A surface that mixes exposed hydrocarbon, bare loop backbone and charged side chains poses a chemical problem: a binder has to displace water without leaving buried polar groups unpaired. The site on this target, a glutaredoxin domain-containing protein from Paenibacillaceae, was such a surface, and the binder was an antibody Fv. All structures and binding outcomes here were computed, and none was measured.

Target sequence: MEIKNVVLYGADHCAACAEAIKFFQQEGIPYQYKDVGTAKEAFAEMLRLGGIATPFIVAGTHVYHSFDRQKLKEALKPHG

Starting Fv: VH: QVQLQESGPGLVKPSETLSLTCTVSGFSRGLTFYHWVRQAPGKGLEWLGVISNNGNTVYNTPFTSRLTISVDTSKNQFSLKLSSVTAADTAVYYCARTSDNVIGHWGQGTLVTVSS VL: EIVLTQSPDFQSVTPKEKVTITCRASQSVSSSLHWYQQKPDQSPKLLIKHASTLASGIPSRFSGSGSGTDFTLTINSLEAEDAATYYCQQSYQVPFTFGQGTKLEIK

Predicted complex (target, then binder):
């Protein structure tokens, strides 16, 4: 099993953020949610990593600039 | 749909501060990111920085000491101030907005000339 | 910073021919590479987003491909209105950067 630390940078009024949250919950994937609309430190962190839109997802050493269900399923699937 | 319009003086004297405003129609309730990009005559595009509608900023490194980007959400505006200008700051200045995690909506641009 | 190098700098082309423009990044930008068209005295216009997705309203003769460091913009059957300067741009990491541009002229 590949273990990942997942951080989701999101904001209010973000449909794709809600979809990402639903996906992580449905898949049982632990994640930390950071609200970049209200948390100054989260905004700066996301920008340093090149994120200029929400959702912005960090999974282990990988960075995802949008929510892509298929890409994330591949990246987070257990090791065979 | 979303429209952005730059405004401000087209002529600025050396050593003074260049000041521009971008008026945005259709400000959304969600978090939105706005950019300033410039293009010197006959040259390529240079990203200056980004501001969120909540006021957080990141600037391109060469400009960190001279550039201030700010936002006034009550007026649906964000602005650029570039201090201590020289002829090298002569350019068309564009304001722009992120859409689908790309800089997707651009203003028409405004030429600012730095000259005595 | 990530440097984007386009090739060629300039190309004079005949209508209806296929045109290929490349963009090479100094380090991987994954798929966070976009293409813009700029005509004289106009603002940039988004053509291709995220390496290969056609922007709304853009004719299907435009396409993009690539990931990582090597990207291509293709115009399948050039039209006279496609005479412009084309820029690639990365949004993988701040500062965001643009390629130096590729100018297409019509013979």
């Amino acid at each position: 099993m590949e273990i990942k630390n997942v951080v989701l940078y999101g904001a209010d009024h973000c449909a794709a953020c809600a979809e990402a949250i639903k996906f992580f919950q449905q898949e049982g994937i632990p994640y930390q949610y950071k609200d970049v609309g209200t948390a100054k430190e989260a905004f700066a962190e996301m920008l340093r990593l090149g994120g200029i839109a929400t959702p912005f997802i960090v999974a282990g050493t990988h960075v995802y600039h949008s929510f892509d269900r298929q890409k994330l399923k591949e990246a987070l699937k257990p090791h065979g | 749909q979303v429209q952005l319009q730059e405004s401000g003086p087209g002529l600025v004297k050396p050593s003074e501060t260049l000041s521009l405003t971008c008026t945005v129609s259709g400000f959304s309730r969600g978090l939105t990111f706005y950019h300033w990009v410039r293009q010197a005559p006959g040259k390529g595009l240079e990203w200056l920085g980004v501001i969120s509608n909540n006021g957080n900023t990141v600037y391109n490194t060469p400009f960190t000491s001279r550039l201030t980007i700010s936002v006034d959400t009550s007026k649906n505006q964000f602005s650029l101030k570039l201090s201590s200008v020289t002829a090298a700051d002569t350019a068309v200045y564009y304001c722009a907005r992120t859409s689908d995690n790309v800089i997707g909506h651009w203003g028409q641009g405004t030429l600012v000339t730095v000259s005595s | 910073e990530i440097v984007l190098t386009q090739s060629p700098d300039f190309q004079s082309v005949t209508p209806k021919e296929k045109v290929t423009i490349t963009c090479r990044a100094s380090q991987s930008v994954s798929s966070s590479l976009h293409w813009y068209q700029q005509k004289p005295d106009q603002s940039p216009k988004l053509l291709i987003k995220h390496a290969s997705t056609l922007a709304s309203g853009i004719p299907s003769r435009f396409s993009g491909s690539g990931s990582g460091t090597d990207f291509t913009l293709t115009i399948n059957s050039l039209e006279a209105e496609d005479a412009a300067t084309y820029y690639c741009q990365q949004s993988y990491q701040v500062p965001f950067t643009f390629g130096q541009g590729t100018k297409l002229e019509i013979k």

Residues were numbered sequentially along each chain, without an antibody numbering scheme. In the starting model, the Fv covered target F43 and L47 on a helix and target I52 on the following loop. Each step applied its replacements to the best design so far.

Step 1 was heavy F33M/V50A. F33, in CDR-H1, had rested against target F43, M46 and I52, and V50, in CDR-H2, against target L47. Put simply, the binder was predicted to stick about as tightly as before, and the starting design stayed. Methionine covered target F43, L47 and I52, while alanine made no lasting contact. The flexible methionine may have compensated by reaching the leucine that alanine had left.

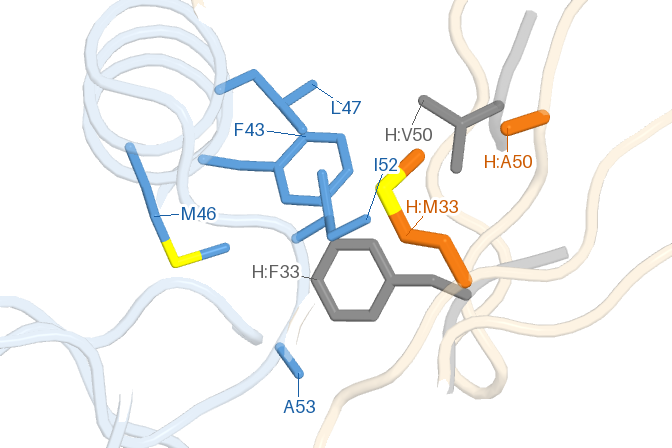
Heavy F33M/V50A by target F43, M46, L47 and I52, with old side chains gray, new ones orange and target residues blue. These views use one predicted model apiece and draw its polar contacts as dashes; the text follows the consensus of the predictions, so the two can differ.

Step 2 was heavy G30R/N54D. G30, in CDR-H1, had grazed target D12 and H13, and N54, in CDR-H2, had hydrogen-bonded to the backbone of target G37. The variant roughly kept its predicted affinity and was not adopted. Arginine lay against target H13, and aspartate stayed by target G37 without the bond. Either both changes mattered little or they cancelled.

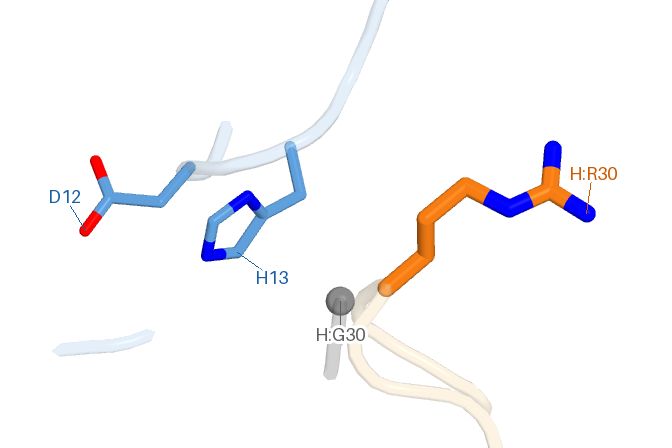
Heavy G30R beside target D12 and H13.

Step 3 was heavy H35V/N56L/T98G. H35 in CDR-H1 and T98 in CDR-H3 had both touched target I52, while N56 in CDR-H2 had met target K40 and F43. Set against the best design so far, the variant was a far weaker predicted binder. It could not be placed reliably on the target, so no contacts explained the loss. Shrinking two side chains around target I52 may have removed its support.

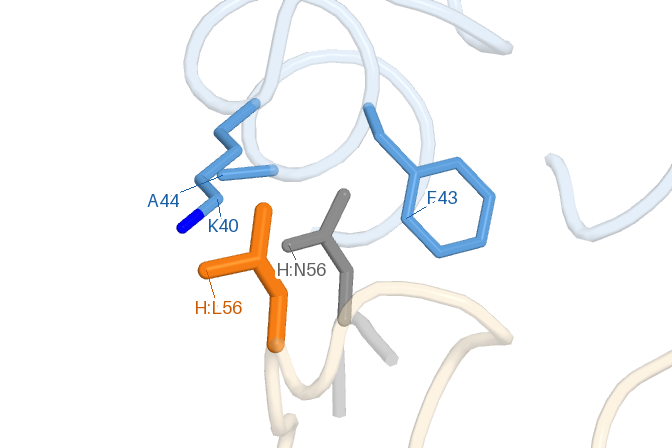
Heavy N56L with target K40, F43 and A44.

Step 4 was heavy N54L/light F96L. The asparagine had bonded to the backbone of target G37, and the phenylalanine, in CDR-L3, had leaned on target I52. The pair was predicted to make the binder stick less tightly. Its bound position was uncertain. Since giving up the asparagine had been tolerated in step 2, loss of the aromatic ring was the likelier cause.

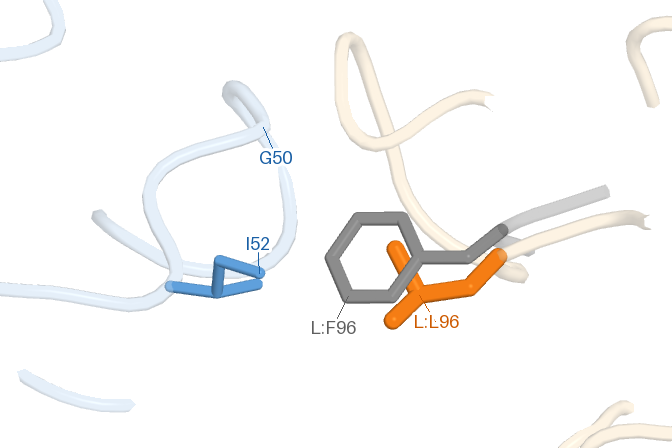
Light F96L with target G50 and I52.

Step 5 was light S31N/F96P. S31, in CDR-L1, had made no lasting contact, whereas F96 had touched target I52. The variant lost a great deal of predicted affinity, and no dependable complex emerged. Proline lacks the reach of phenylalanine and restricts the backbone, so it could have both uncovered target I52 and distorted CDR-L3.

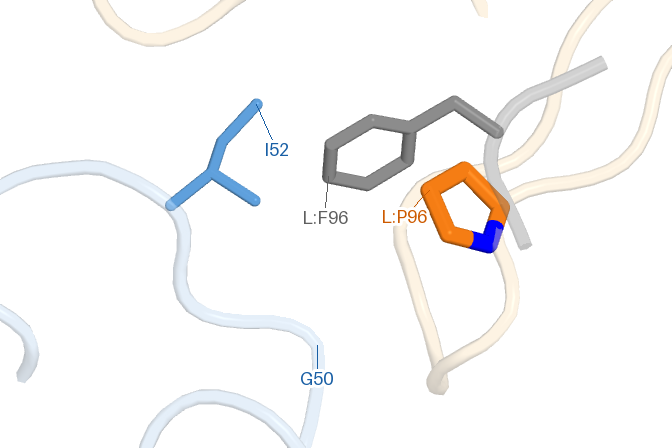
Light F96P with target G50 and I52.

Step 6, heavy T98V/light F96H, changed two residues that had flanked target I52. Compared with the best design so far, it was modelled as a weaker binder. Both new side chains still touched that isoleucine, and heavy F33 added target A53, so lost contact was no explanation. Histidine may have been too polar for a hydrocarbon partner, or the threonine hydroxyl may have been missed.

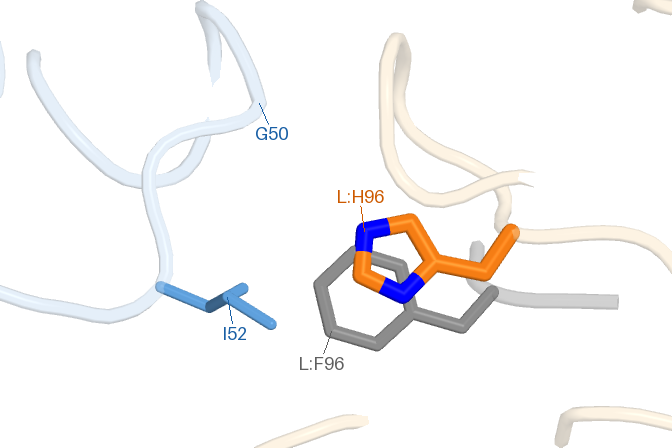
Light F96H with target G50 and I52.

Step 7 was heavy V58Y/light Y92R. The valine, in CDR-H2, had touched target L47, and the tyrosine, in CDR-L3, had only brushed target L49 and G50. In short, the binder was predicted to stick far more tightly, and both replacements were carried forward. Heavy Y58 spread over target A44, L47 and R48, light R92 made only glancing contact, and heavy T98 gained a hydrogen bond to the backbone of target I52. Broader cover of the helix by the ring was a plausible reason, though neither replacement was tested alone.

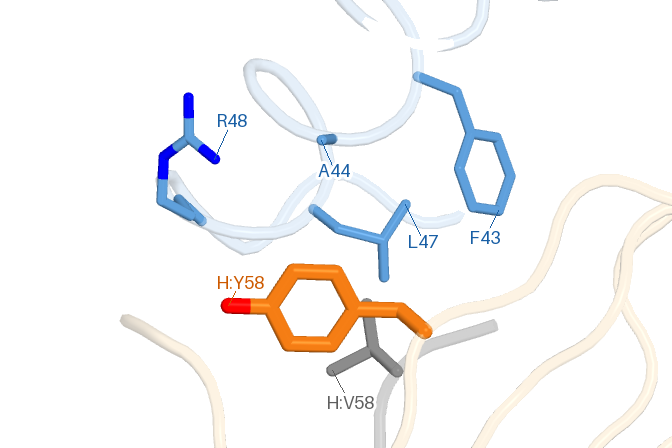
Heavy V58Y beside target F43, A44, L47 and R48.

Step 8 was heavy Y58F/light F96W. The tyrosine had covered target A44, L47 and R48, and the phenylalanine target G50 and I52. The variant's computed affinity fell sharply, and its placement was unreliable. Tryptophan may have been too bulky, or the tyrosine hydroxyl may have mattered. Keeping both positions aromatic was not enough.

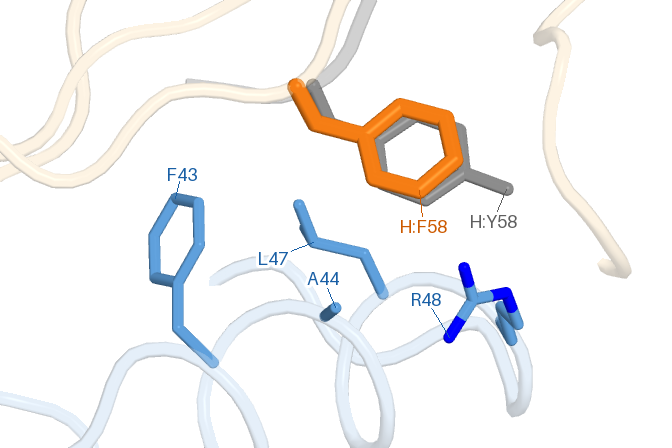
Heavy Y58F with target F43, A44, L47 and R48.

Step 9 was heavy N56T/T98I. N56 had touched target F43, while T98 had lain against target I52 and bonded to its backbone. Next to the best design so far, this was a much weaker binder in the prediction. Heavy T56 kept target F43 and bonded to the backbone of target G37. Heavy I98 still touched target I52 but lost the bond, heavy H35 lost that isoleucine, and heavy Y58 lost target R48. A larger side chain without a hydroxyl may have unsettled the packing, despite new contacts elsewhere.

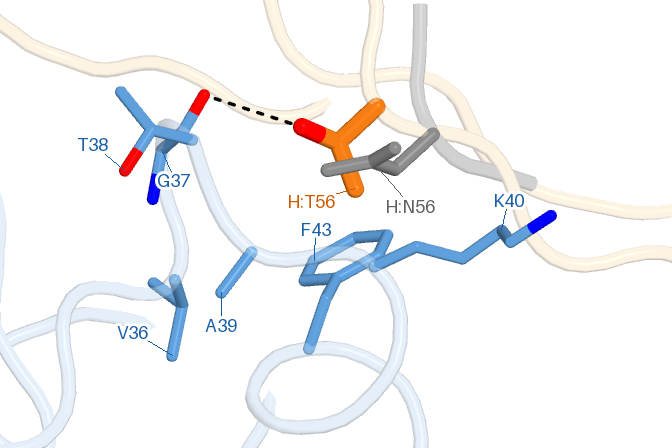
Heavy N56T beside target V36 to K40 and F43.

Step 10 was heavy F33L/light S91N. The phenylalanine had contacted target F43, M46, L47 and I52, and the serine, in CDR-L3, had scarcely reached target G50. Put simply, the pair was predicted to tighten binding, and it was kept. Heavy L33 retained only target F43 and I52, while light N91 and R92 formed hydrogen bonds to the backbone of target G50 and L49, respectively. These bonds may have outweighed the reduced packing by CDR-H1 and the loss of the heavy T98 bond.

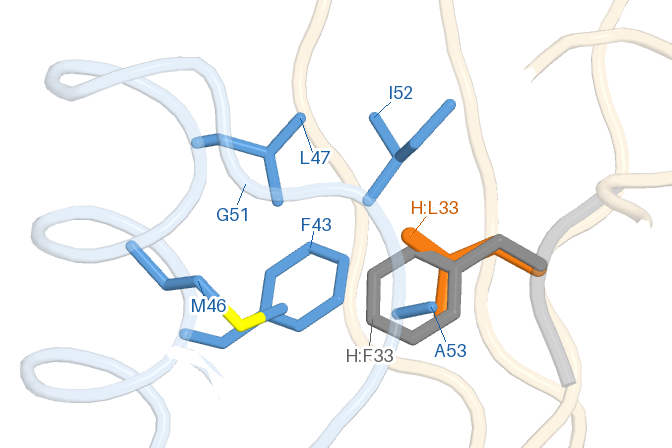
Heavy F33L among target F43, M46, L47 and I52.

Step 11 was heavy G30A/L31V/L33Y, all in CDR-H1. G30 had skimmed target D12 and H13, L31 had touched target A11, and L33 target F43 and I52. The variant lost much of its modelled affinity. Alanine remained peripheral, valine kept target A11, and tyrosine added target M46 and A53. Heavy T98 regained its bond, but heavy N54 let go of target G37. The tyrosine hydroxyl may have suited this greasy patch poorly, or losing glycine may have strained the loop.

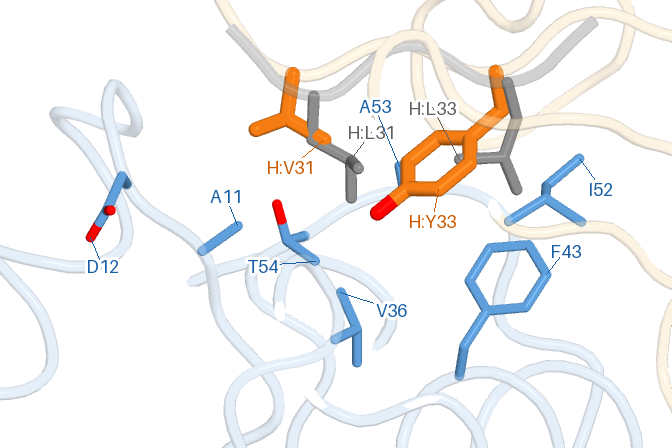
Heavy L31V/L33Y with target A11, V36, F43, I52 and A53.

Step 12 was heavy L31Y/N56F/N101G. L31 had touched target A11, and N56 had met target F43 and bonded to the backbone of target V36. N101, in CDR-H3, had rested on target H65 and bonded to its backbone. Set against the best design so far, the variant was a stronger predicted binder and took its place. Heavy Y31 contacted target A11, V36 and T54 and took over the V36 backbone bond. Heavy F56 lay along target V36 to K40 and F43. Glycine made little contact, but light H50 met target H65, light R92 reached target V63, and the heavy T98 bond returned. The rings probably filled space beside the target loop, although the credit could not be divided.

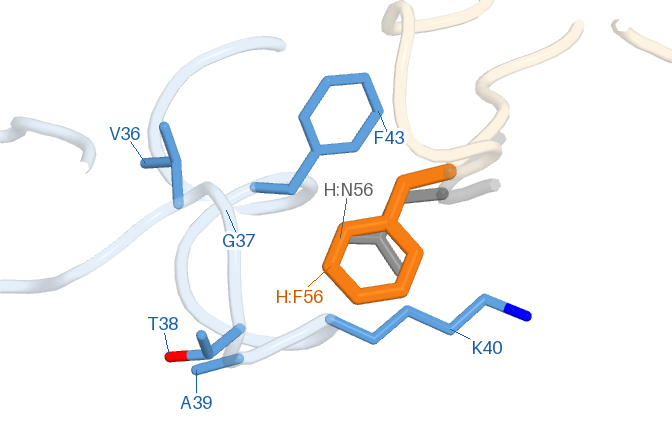
Heavy N56F beside target V36 to K40 and F43.

Step 13 combined heavy Y31V with light N91S/R92L. The tyrosine had touched target A11, V36 and T54 and bonded to the V36 backbone. The light pair had bonded to the backbone of target L49 and G50, with the arginine also touching target V63. In plain terms, the binder was expected to hold less tightly. Valine reached only target A11, serine lost its bond, and leucine kept just a main-chain bond to target G50. Losing side-chain bonds to the target backbone on both chains was a likely cause.

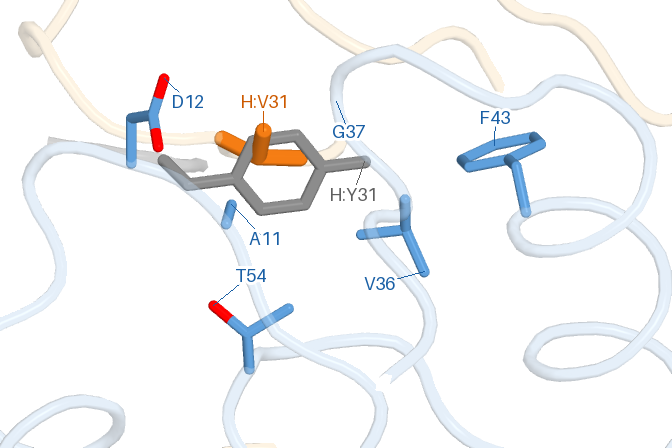
Heavy Y31V with target A11, V36, G37 and T54.

Step 14 was heavy N54K/F56D. N54 had bonded to the backbone of target G37, and F56 had covered target V36 to K40 and F43. The variant held about the same predicted affinity and was not carried forward. Lysine hardly reached target G37, while aspartate formed a salt bridge with target K40 and still touched target F43. The charge pair may have made up for the ring's broad contact.

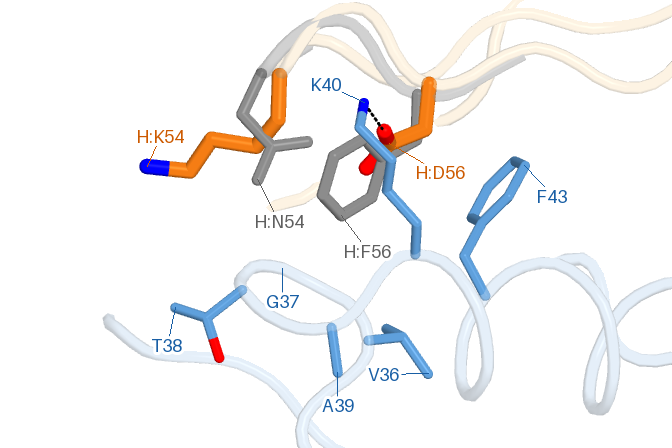
Heavy N54K/F56D with target G37, K40 and F43.

Step 15 was heavy Y31F/light S32N. The tyrosine had sat against target A11, V36 and T54 with its backbone bond, and the serine, in CDR-L1, had hydrogen-bonded to target H65. Relative to the best design so far, the variant was computed to be a weaker binder. Phenylalanine touched more of the target but lost the bond to target V36, and the heavy T98 bond also went. Asparagine preserved the bond to target H65, which pointed to the missing tyrosine hydroxyl without proving it responsible.

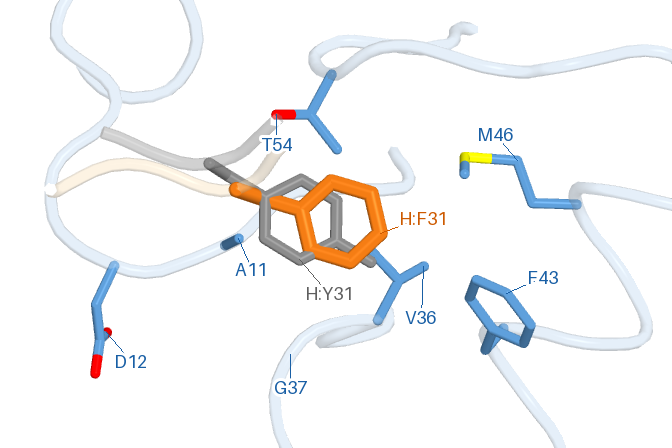
Heavy Y31F among target A11, V36, G37, F43, M46 and T54.

Step 16 was heavy Y31R/L33K. Y31 had contacted target A11, V36 and T54, and L33 target F43 and I52. Put simply, the binder was predicted to stick far less tightly. No trustworthy bound arrangement was found, but burying two positive charges against a largely nonpolar surface would probably have been costly.

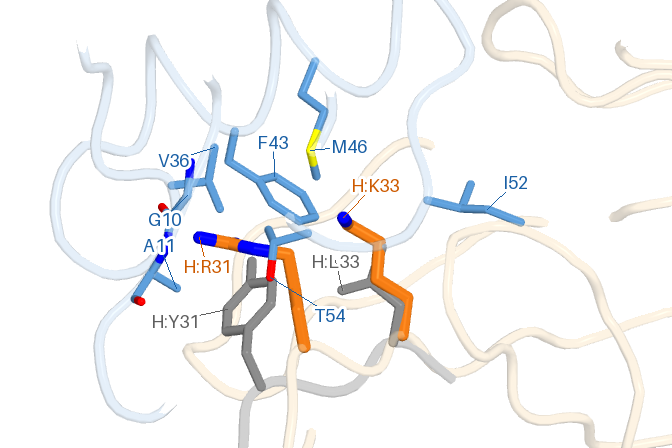
Heavy Y31R/L33K laid onto the earlier design's pose, with target A11, V36, F43, I52 and T54.

The best design overall came from step 12. It carried heavy L31Y/F33L/N56F/V58Y/N101G and light S91N/Y92R, had a confidently modelled interface, and was predicted to bind far better than the start.

Final Fv: VH: QVQLQESGPGLVKPSETLSLTCTVSGFSRGYTLYHWVRQAPGKGLEWLGVISNNGFTYYNTPFTSRLTISVDTSKNQFSLKLSSVTAADTAVYYCARTSDGVIGHWGQGTLVTVSS VL: EIVLTQSPDFQSVTPKEKVTITCRASQSVSSSLHWYQQKPDQSPKLLIKHASTLASGIPSRFSGSGSGTDFTLTINSLEAEDAATYYCQQNRQVPFTFGQGTKLEIK

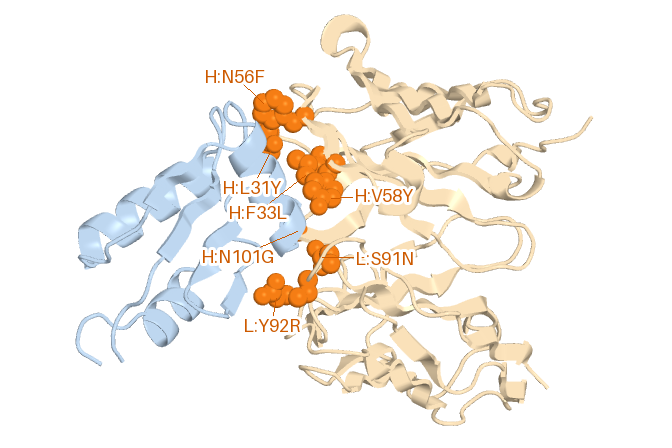
The whole final complex, with the target pale blue, the binder pale orange and side chains that differ from the start as orange spheres.

The predictions favored a closely fitted set of uncharged side chains around target I52: leucine at heavy 33, histidine at heavy 35, threonine at heavy 98 and phenylalanine at light 96. Around these, they favored tyrosine at heavy 58 across the target helix and side chains able to bond to exposed target backbone, namely tyrosine at heavy 31, asparagine at light 91 and arginine at light 92. Heavy 56 accepted either a ring along the loop or an acid paired with target K40, and heavy 54 tolerated either charge.

Because replacements always came in groups, these preferences remained inferences. The predictions disfavored every variant that changed light F96 or heavy T98, as well as those that removed the heavy Y31 hydroxyl, put tyrosine at heavy 33, or placed positive charges at heavy 31 and 33. Added contact alone was not enough: the favored designs combined cover of the nonpolar patch with hydrogen bonds to the backbone beside it.